The target is a Tim44-like domain-containing protein from Clostridium, possibly just one domain of it: MGKMKKNIIRSYNIIQKSKKNKELLKTISMYDNTLEYKTLRERVAICFYIIQESWMKNEISRAKNYMSEKLYSMYSKKINELRTRNRINIAEDIILVNVKPIEVIIGETDNNDYIWMYVKGTRKSYQLDAESKSAIKETLDKGVFKEYWKFIRGSEGWILDETLKLDDVSEKVYFEERLCS

The starting binder is a nanobody of 124 residues: QVQLVESGGSLVQPGGSLRLSCAASGRAYSLVATGWFRQAPGKEREFVAAISLVDGTINYADSAKGRFTLSRDNTKNTVYLQMNSLKPDDTAVYYCAARNRVSDRYTESFMKYWGQGTQVTVSS

Computed backbone of the complex, before any changes:
């Protein structure tokens, strides 16, 4: 099975899951209006842009309230490693193209609620040497990115807990074959 | 938390009818699908029928098609299994089961919440 056919099948599955989950959001938003699809999409966009902006120039603390403590700790460690190498992350031309709900789980309690979103965007990213301000050409990455983003409930709204690159994940393992109980 | 309570299991004669009920309480709005499984003595628990609470789609096992009808009452968070033309082979403990995940699959491992079961016995 060629790479193009695998991508077509994946895109079809994402669209079908999104349709079903949007219908679910209509039903459950009567009980929790933060789950109305347009409201949720706007929240995801806020999280997306704030986290991207804070990631730039190694200032992740500005995004602390938009991510779980687990994710914040992981990003802080990566930022500290970059700082010790005198490197600054740069992201330019950031566009959020599409957000689709792939999985919506209302669990036993609010602490068990989560949402996986398919997130498509474009950006140009690279690192600078912090002393010289020169771009490190080996770190240049430009183009379309496609990821799955997991959101959980935070004190002031939905916050980011986990991200997965589409090429690094088996959707079957993460979304379809998890055992209940 | 979600709790499922079955009712309506009974002793009936072959050819008879019975209606099972499954009432959900607690965070019932979390449920995406509710349905029925059954376990006959000495056998593995098997799927009978389920309804999607999102779009109303109903799936039946082959053994249930034409004889069993699934329906729901959203005002009571209750799902019903109407069983007609009952046979001795339908004798089993019937379990209500529900999940909180969108899926096309109705295997036991995809169900999160289970009731305690209600006995259906079909014998002359």
């Amino acid at each position: 099975m060629g790479k193009m056919k695998k991508n077509i099948i994946r895109s079809y599955n994402i669209i079908q899951k999104s349709k079903k989950n949007k219908e679910l959001l209509k039903t459950i938003s009567m009980y929790d209006n933060t789950l109305e699809y347009k409201t949720l999409r706007e929240r995801v966009a806020i999280c997306f842009y704030i986290i991207q902006e804070s990631w730039m120039k190694n200032e992740i603390s500005r995004a602390k309230n938009y991510m779980s403590e687990k994710l914040y700790s992981m990003y802080s460690k990566k930022i500290n490693e970059l700082r010790t190498r005198n490197r600054i992350n740069i992201a330019e031309d950031i566009i959020l193209v599409n957000v689709k709900p792939i999985e919506v789980i209302i669990g036993e309690t609010d602490n068990n609620d989560y949402i996986w979103m398919y997130v498509k965007g474009t950006r140009k990213s690279y690192q600078l040497d912090a002393e010289s301000k020169s771009a490190i050409k080996e770190t240049l990455d430009k183009g379309v990115f496609k990821e799955y983003w997991k959101f959980i409930r935070g004190s002031e709204g939905w916050i980011l807990d986990e991200t997965l690159k589409l090429d690094d994940v088996s959707e079957k393992v993460y979304f379809e074959e998890r055992l209940c109980s | 938390q979600v709790q499922l309570v079955e009712s309506g299991g009974s002793l009936v004669q072959p050819g008879g009818s019975l209606r099972l009920s499954c009432a959900a309480s607690g965070r019932a709005y979390s449920l995406v699908a509710t349905g029925w499984f059954r376990q006959a003595p000495g056998k593995e628990r098997e799927f009978v029928a389920a309804i999607s609470l999102v779009d109303g789609t109903i799936n039946y096992a082959d053994s249930a098609k034409g004889r069993f009808t699934l329906s729901r009452d959203n005002t009571k968070n209750t799902v019903y299994l109407q069983m007609n033309s009952l046979k001795p082979d339908d004798t089993a403990v019937y379990y209500c089961a529900a999940r909180n995940r969108v899926s096309d699959r109705y295997t036991e491992s995809f169900m999160k919440y289970w009731g305690q079961g209600t006995q259906v016995t079909v014998s002359s």

The site combines a helical face, including the target's Lys20, Glu23, Leu24, Ile28 and Tyr31, with a strand and loop running from Glu103 to Tyr114 and the tail around Leu179. Numbering is sequential along each chain rather than by an antibody scheme. All structures and outcomes here are model predictions, and experiments might show something different.

The first step pairs Tyr29→Val in CDR1 with Ser109→Tyr in CDR3. Tyr29 lies against the target's Ile28, Tyr31 and Ile106, while Ser109 shares a backbone hydrogen bond with its Cys180. The pair is expected to hurt badly, and no reliable bound structure emerges. Valine may be too short to span that hydrophobic patch, though the bulky new tyrosine could also contribute.

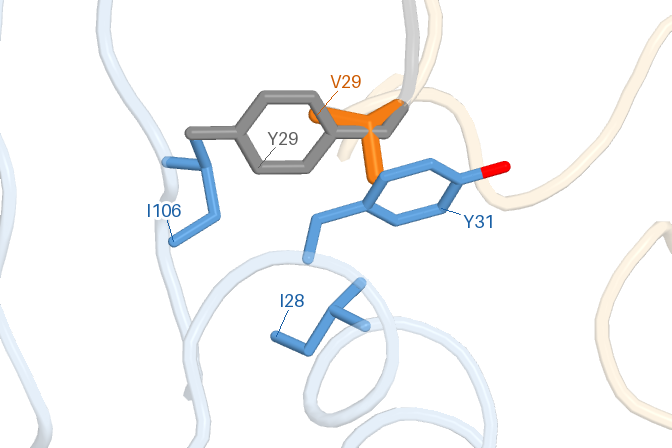
Tyr29→Val, with the old side chain in gray, the new one in orange and the target's Ile28, Tyr31 and Ile106 in blue. Throughout, dashed lines are the polar contacts of just the one model drawn; the discussion ignores those that don't recur across predictions.

Still from the starting sequence, the next step tries Tyr29→Arg and Val32→Phe, the valine being a CDR1 contact for the target's Leu24. Predicted binding suffers greatly, and the nanobody cannot be placed with confidence. A charge on a greasy patch and a ring crowded against Leu24 are both plausible causes.

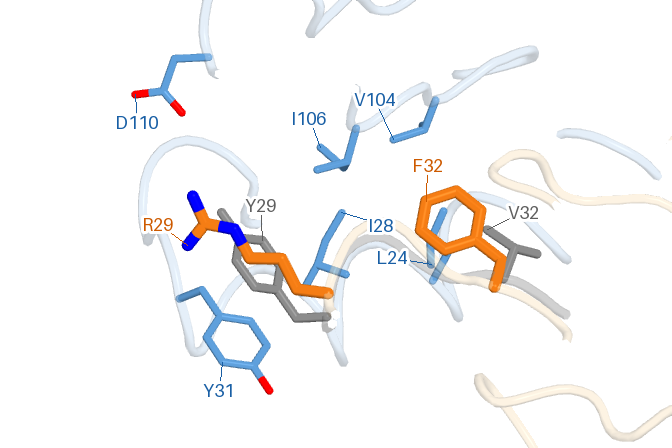
Tyr29→Arg and Val32→Phe among the target's Leu24, Ile28, Tyr31 and Ile106.

Val102→Ile and Ser109→Ile both fall in CDR3, where Val102 rests on the target's Lys20 and Ser109 bonds to the Cys180 backbone. This is expected to help, and the variant becomes the working design. Ile102 stays on Lys20, while Ile109 keeps the backbone bond and adds packing against Leu179. Extra nonpolar contact probably explains the gain, but either mutation could supply it.

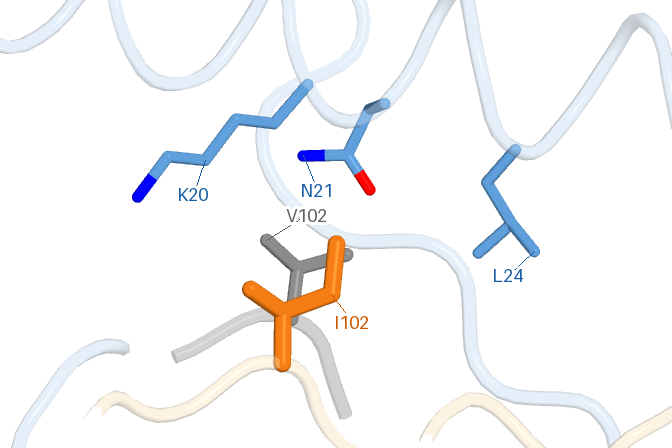
Val102→Ile beside the target's Lys20, Asn21 and Leu24.

Next come Arg27→His in CDR1 and Phe110→Val in CDR3. Arg27 forms salt bridges with the target's Asp110 and Asp113, hydrogen bonds to the backbone of Gly107 and Thr109, and packs on Thr109, with the like-charged Arg153 nearby. The binder's Phe110 now sits on Leu179. The expected harm is large, leaving no trustworthy complex. Histidine is shorter than arginine and mostly neutral, so it likely cannot serve the aspartates, and valine offers the tail less surface.

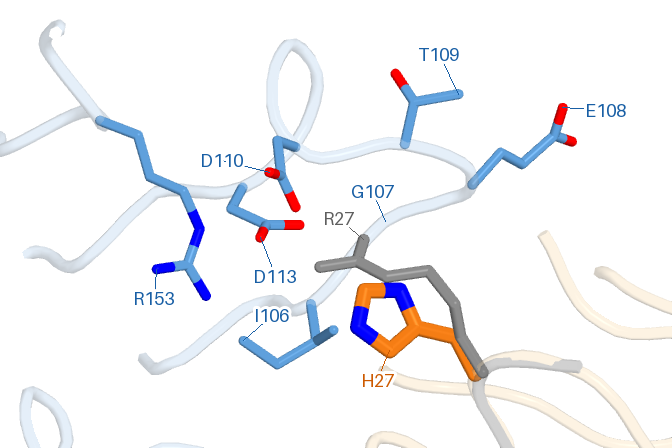
Arg27→His, overlaid on the earlier design's pose, near the target's Gly107, Thr109, Asp110 and Asp113.

Tyr29→Asn is then combined with Arg105→Trp, exchanging the ring on the hydrophobic patch and a CDR3 arginine that pairs with the target's Glu177. Together they are expected to hurt severely. There is no dependable structure to inspect, but a small amide should cover the patch poorly, and tryptophan cannot form the salt bridge.

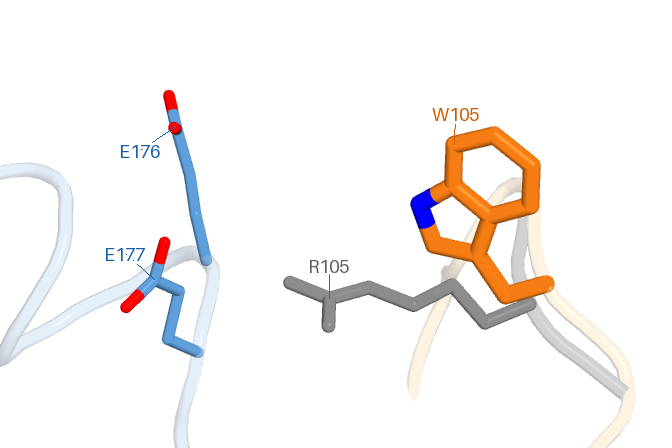
Arg105→Trp, overlaid on the earlier design's pose, by the target's Glu176 and Glu177.

Arg27→Asn and Arg105→Gly replace the arginines facing the target's Asp110 and Asp113 on one side and Glu177 on the other. Again the prediction is far worse, with the binding mode uncertain. Losing positive charge opposite acidic residues is the likely reason, though the two losses cannot be separated.

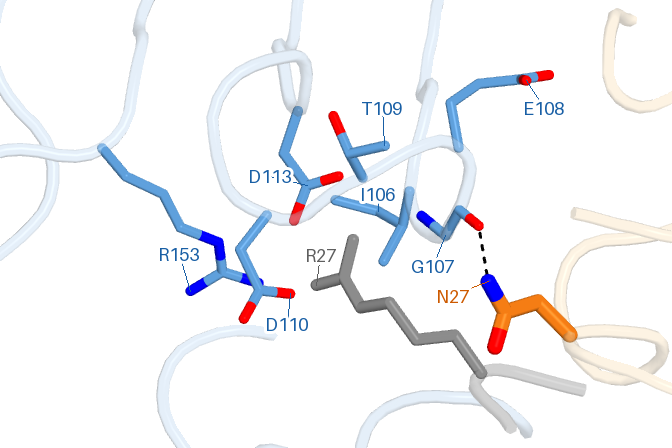
Arg27→Asn near the target's Gly107, Thr109, Asp110 and Asp113.

With Tyr29→Lys and Phe110→Tyr, the rings in question are those on the target's hydrophobic patch and on its Leu179. The combination is expected to hurt a great deal and yields no convincing pose. I suspect the lysine, which brings charge to a nonpolar surface, since the other mutation only adds a hydroxyl.

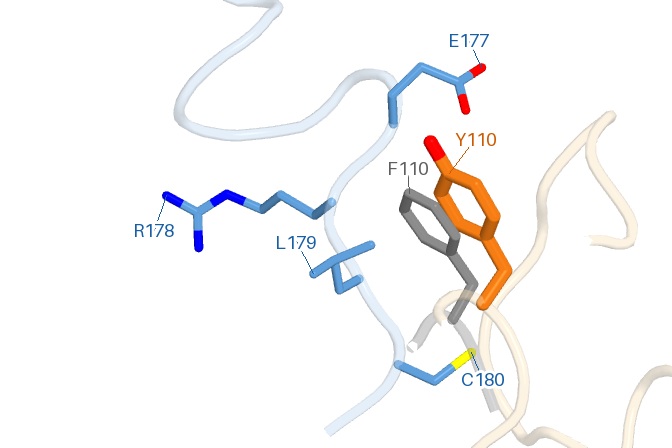
Phe110→Tyr alongside the target's Glu177, Arg178, Leu179 and Cys180.

Phe110→Tyr, at the Leu179 contact, appears again with Ser30→Met, a CDR1 position touching the target's Ile106. These mutations are expected to help, and both enter the working design. Met30 stretches along Ile106, Gly107 and Glu108, and Tyr110 reaches Glu177 as well as Leu179. The binder's Tyr113 gains a hydrogen bond to Glu108 as its Gln1 loses one. Broader packing is the probable benefit, whichever residue matters more. Since Tyr110 is evidently tolerated, Lys29 looks responsible for the previous result.

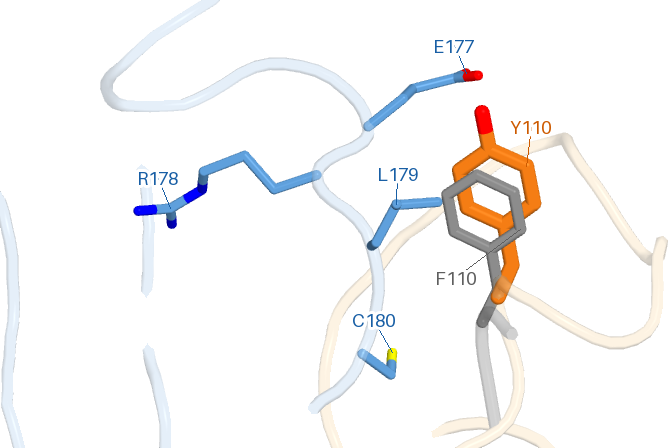
Phe110→Tyr with the target's tail from Glu177 to Cys180.

The following step makes Asp55→Glu in CDR2 and Ile102→Asp. Asp55 lies near the target's like-charged Glu23, and Ile102 leans on Lys20. Binding is expected to be hurt substantially. Both new carboxylates pair with Lys20, but the binder's Asp104 loses its own bridge to that lysine and Ile109 loses its bond to Cys180, despite new tail contacts from Arg99 and Lys112. Perhaps the acids compete for one charge while giving up isoleucine's nonpolar cover.

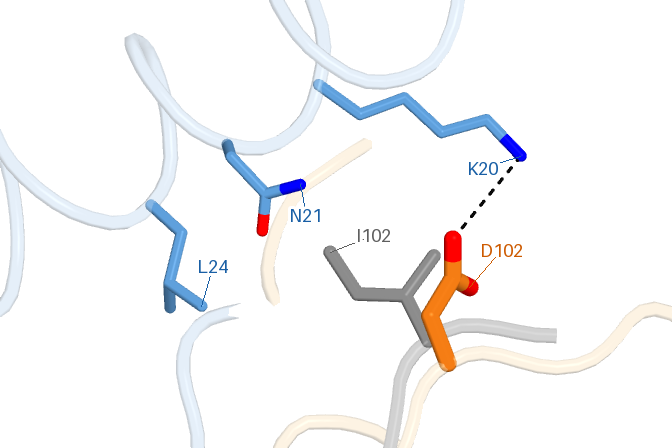
Ile102→Asp next to the target's Lys20, Asn21 and Leu24.

Asn100→Asp and Asp104→Ser alter CDR3 residues that hydrogen bond to the target's Ile106 backbone and pair with its Lys20, respectively. The model expects them to hurt heavily and settles on no credible complex. If Asn100 donates its bond to a backbone carbonyl, aspartate could not stand in for it, and serine also forfeits the salt bridge.

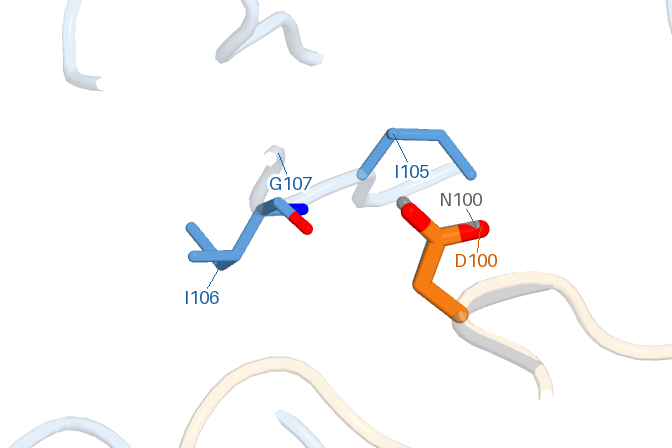
Asn100→Asp, overlaid on the earlier design's pose, against the target's Ile105, Ile106 and Gly107.

Ser52→Asp changes a CDR2 residue with no consistent target contact, while Ile109→Ser restores the original residue where isoleucine touches Leu179 and Cys180. The expected effect is helpful, so this is the new working design. Asp52 forms a salt bridge with the target's Lys20, Asp55 joins it and Val54 packs on the same lysine, while Asp104 lets go. Ser109 only grazes Cys180. The gain plausibly comes from CDR2 gathering around Lys20 with Ile102 still in place, although Asp52 is not tested alone.

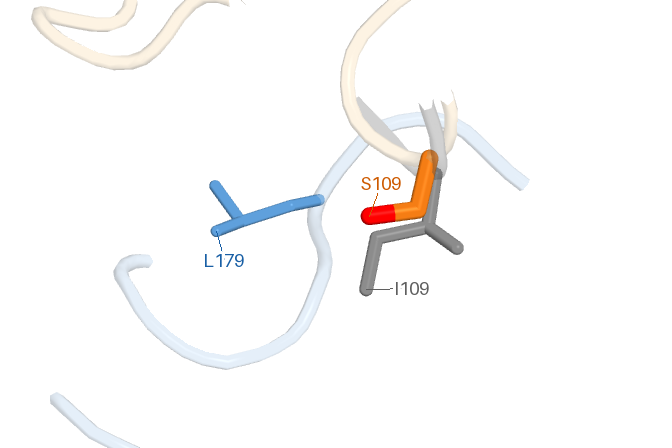
Ile109→Ser near the target's Leu179.

Arg101→Val comes with Ser109→Phe, at that light Cys180 contact. Arg101, in CDR3, pairs with the target's Glu103, hydrogen bonds to Tyr114 and packs on Ile105 and Arg178. This step is expected to hurt. Val101 touches Ile105 and Leu179 but has no polar partners, and Phe109 settles on Cys180. The added packing seemingly fails to repay the lost salt bridge and hydrogen bond.

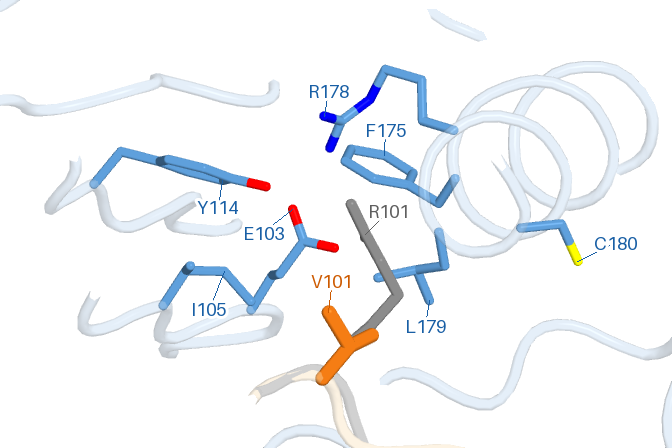
Arg101→Val among the target's Glu103, Ile105, Tyr114 and Arg178.

Arg27→His returns, this time with Lys112→His in CDR3. Arg27 still holds the target's acidic loop and now also packs on Ile106, whereas Lys112 merely brushes Ser181. A large loss is expected. His27 keeps only the Gly107 backbone bond, His112 makes no lasting contact, and the binder's Met30 and Val54 slip off Glu108 and Leu24. Because Lys112 contributed so little contact, the missing arginine is the likelier cause.

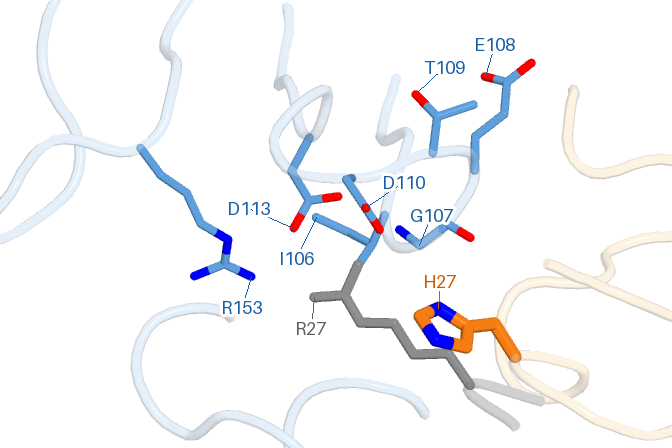
Arg27→His facing the target's Gly107, Thr109, Asp110 and Asp113.

Arg101→Lys and Ser109→Ala revisit the partner of the target's Glu103 and the marginal contact with Cys180. They are expected to make little difference, and the working design stands. Lys101 preserves the salt bridge and Ile105 packing, touches Leu179, and bonds to the Phe175 backbone instead of Tyr114, though it sits near the positive Arg178. Ala109 is as peripheral as serine. A long cationic side chain seems to be enough at 101.

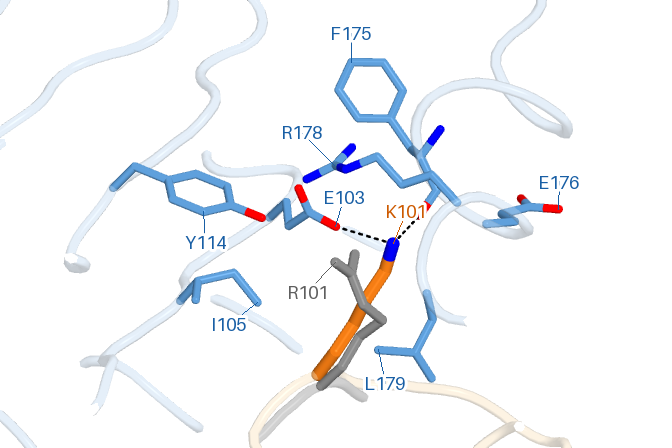
Arg101→Lys among the target's Glu103, Ile105, Phe175 and Leu179.

Arg27→Ala and Ser109→Gly trim the side chains at the target's acidic loop and beside Cys180. The pair is expected to hurt, though less than the earlier steps involving Arg27. Ala27 has no stable contact, and the binder's Tyr29, Val54 and Arg101 lose Ile106, Glu23 and Tyr114, respectively. Meanwhile Gly109 regains the Cys180 backbone bond, Tyr110 engages Glu177 and Gln1 touches Glu108, which may cushion the loss.

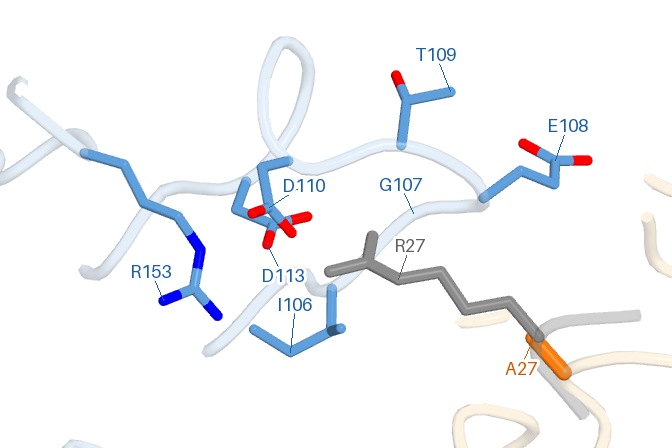
Arg27→Ala opposite the target's Thr109, Asp110 and Asp113.

Arg27→Lys and Ile102→Lys put lysines at the contacts with the target's acidic loop and its Lys20. This is expected to hurt badly. Lys27 retains Asp113 and the Gly107 backbone but misses Asp110 and Thr109. Lys102 hardly meets Lys20, and the binder's Asp52, Val54 and Asp55 all lose that residue. Like-charge repulsion probably disrupts this cluster, while lysine at 27 only partly imitates arginine's branched head.

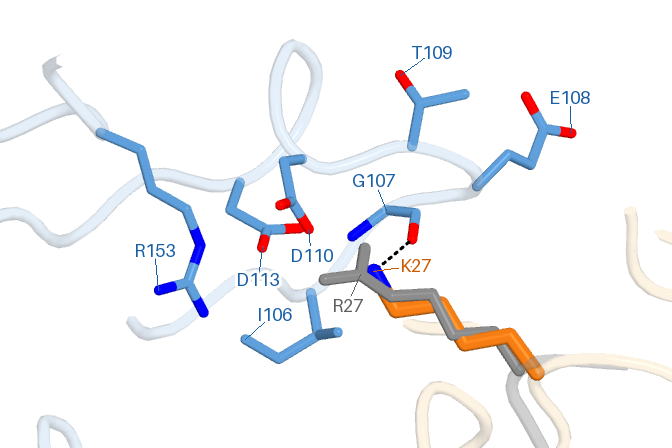
Arg27→Lys near the target's Gly107, Thr109, Asp110 and Asp113.

In CDR3, Asn100→Ser and Tyr113→Arg replace the hydrogen bond partner of the target's Ile106 backbone and a ring resting on its Glu108. The expected damage is considerable. Ser100 only skims Val104, Ile105 and Ile106, although Arg113 forms a salt bridge with Glu108 and the binder's Val2 backbone bonds there too. Serine is probably too short for asparagine's bond, and losing the ring may add to the cost.

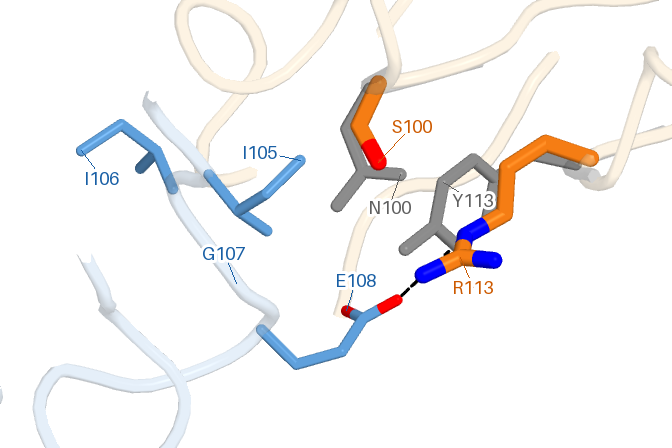
Asn100→Ser and Tyr113→Arg along the target's Ile105, Ile106, Gly107 and Glu108.

Tyr29→Ile and Arg101→Gln change the residues on the target's hydrophobic patch and opposite its Glu103. The mutations are expected to hurt. Ile29 holds Ile28 and Tyr31 but not Ile106. Gln101 packs on Ile105, Leu179 and Cys180 and bonds to the tail backbone, without pairing with Glu103, and the binder's Ile102 picks up Asn21. Reduced coverage of the patch and the missing charge could each account for the decline.

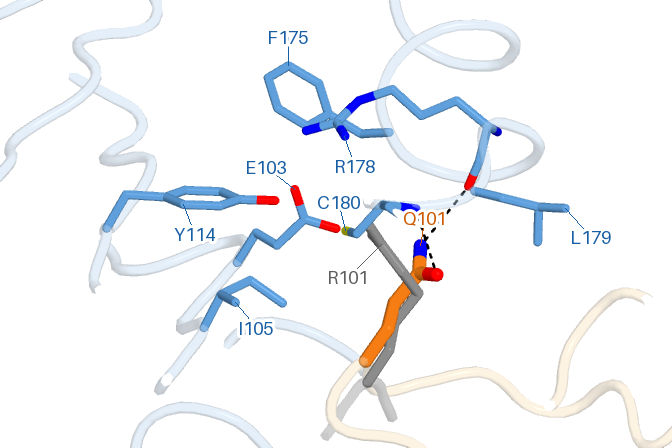
Tyr29→Ile's partner mutation, Arg101→Gln, among the target's Glu103, Ile105, Arg178, Leu179 and Cys180.

The best design overall is the one from the eleventh step, carrying Ser30→Met, Ser52→Asp, Val102→Ile and Phe110→Tyr, with position 109 back to serine. It has a confidently modelled interface and is predicted to bind far better than the start: QVQLVESGGSLVQPGGSLRLSCAASGRAYMLVATGWFRQAPGKEREFVAAIDLVDGTINYADSAKGRFTLSRDNTKNTVYLQMNSLKPDDTAVYYCAARNRISDRYTESYMKYWGQGTQVTVSS

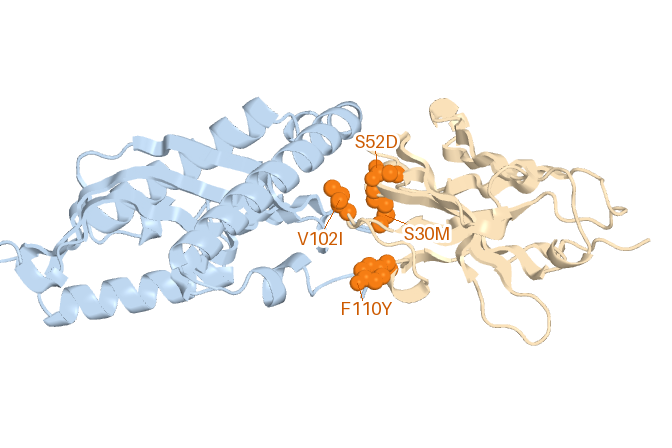
The whole final complex, with the target in pale blue, the binder in pale orange and side chains that differ from the start as orange spheres.

The predictions favor a binder that keeps arginine at 27 for the target's Asp110, Asp113 and neighboring backbone, tyrosine at 29 across Ile28, Tyr31 and Ile106, and asparagine at 100 for the Ile106 backbone. Position 101 suits a long positive side chain, arginine or lysine, opposite Glu103. Around the target's Lys20, they favor aspartates at 52 and 55 together with nonpolar packing from Val54 and Ile102. Methionine at 30, valine at 32 and tyrosines at 110 and 113 complete the packing, while 109 accepts several residues.

The mutations to avoid, on these predictions, are any replacement tried for Arg27 or Asn100, smaller or charged residues at 29, neutral ones at 101, and either charge at 102. Every mutation here has a partner, so these preferences are inferred from patterns across steps, and a new salt bridge alone is no guarantee of better predicted binding.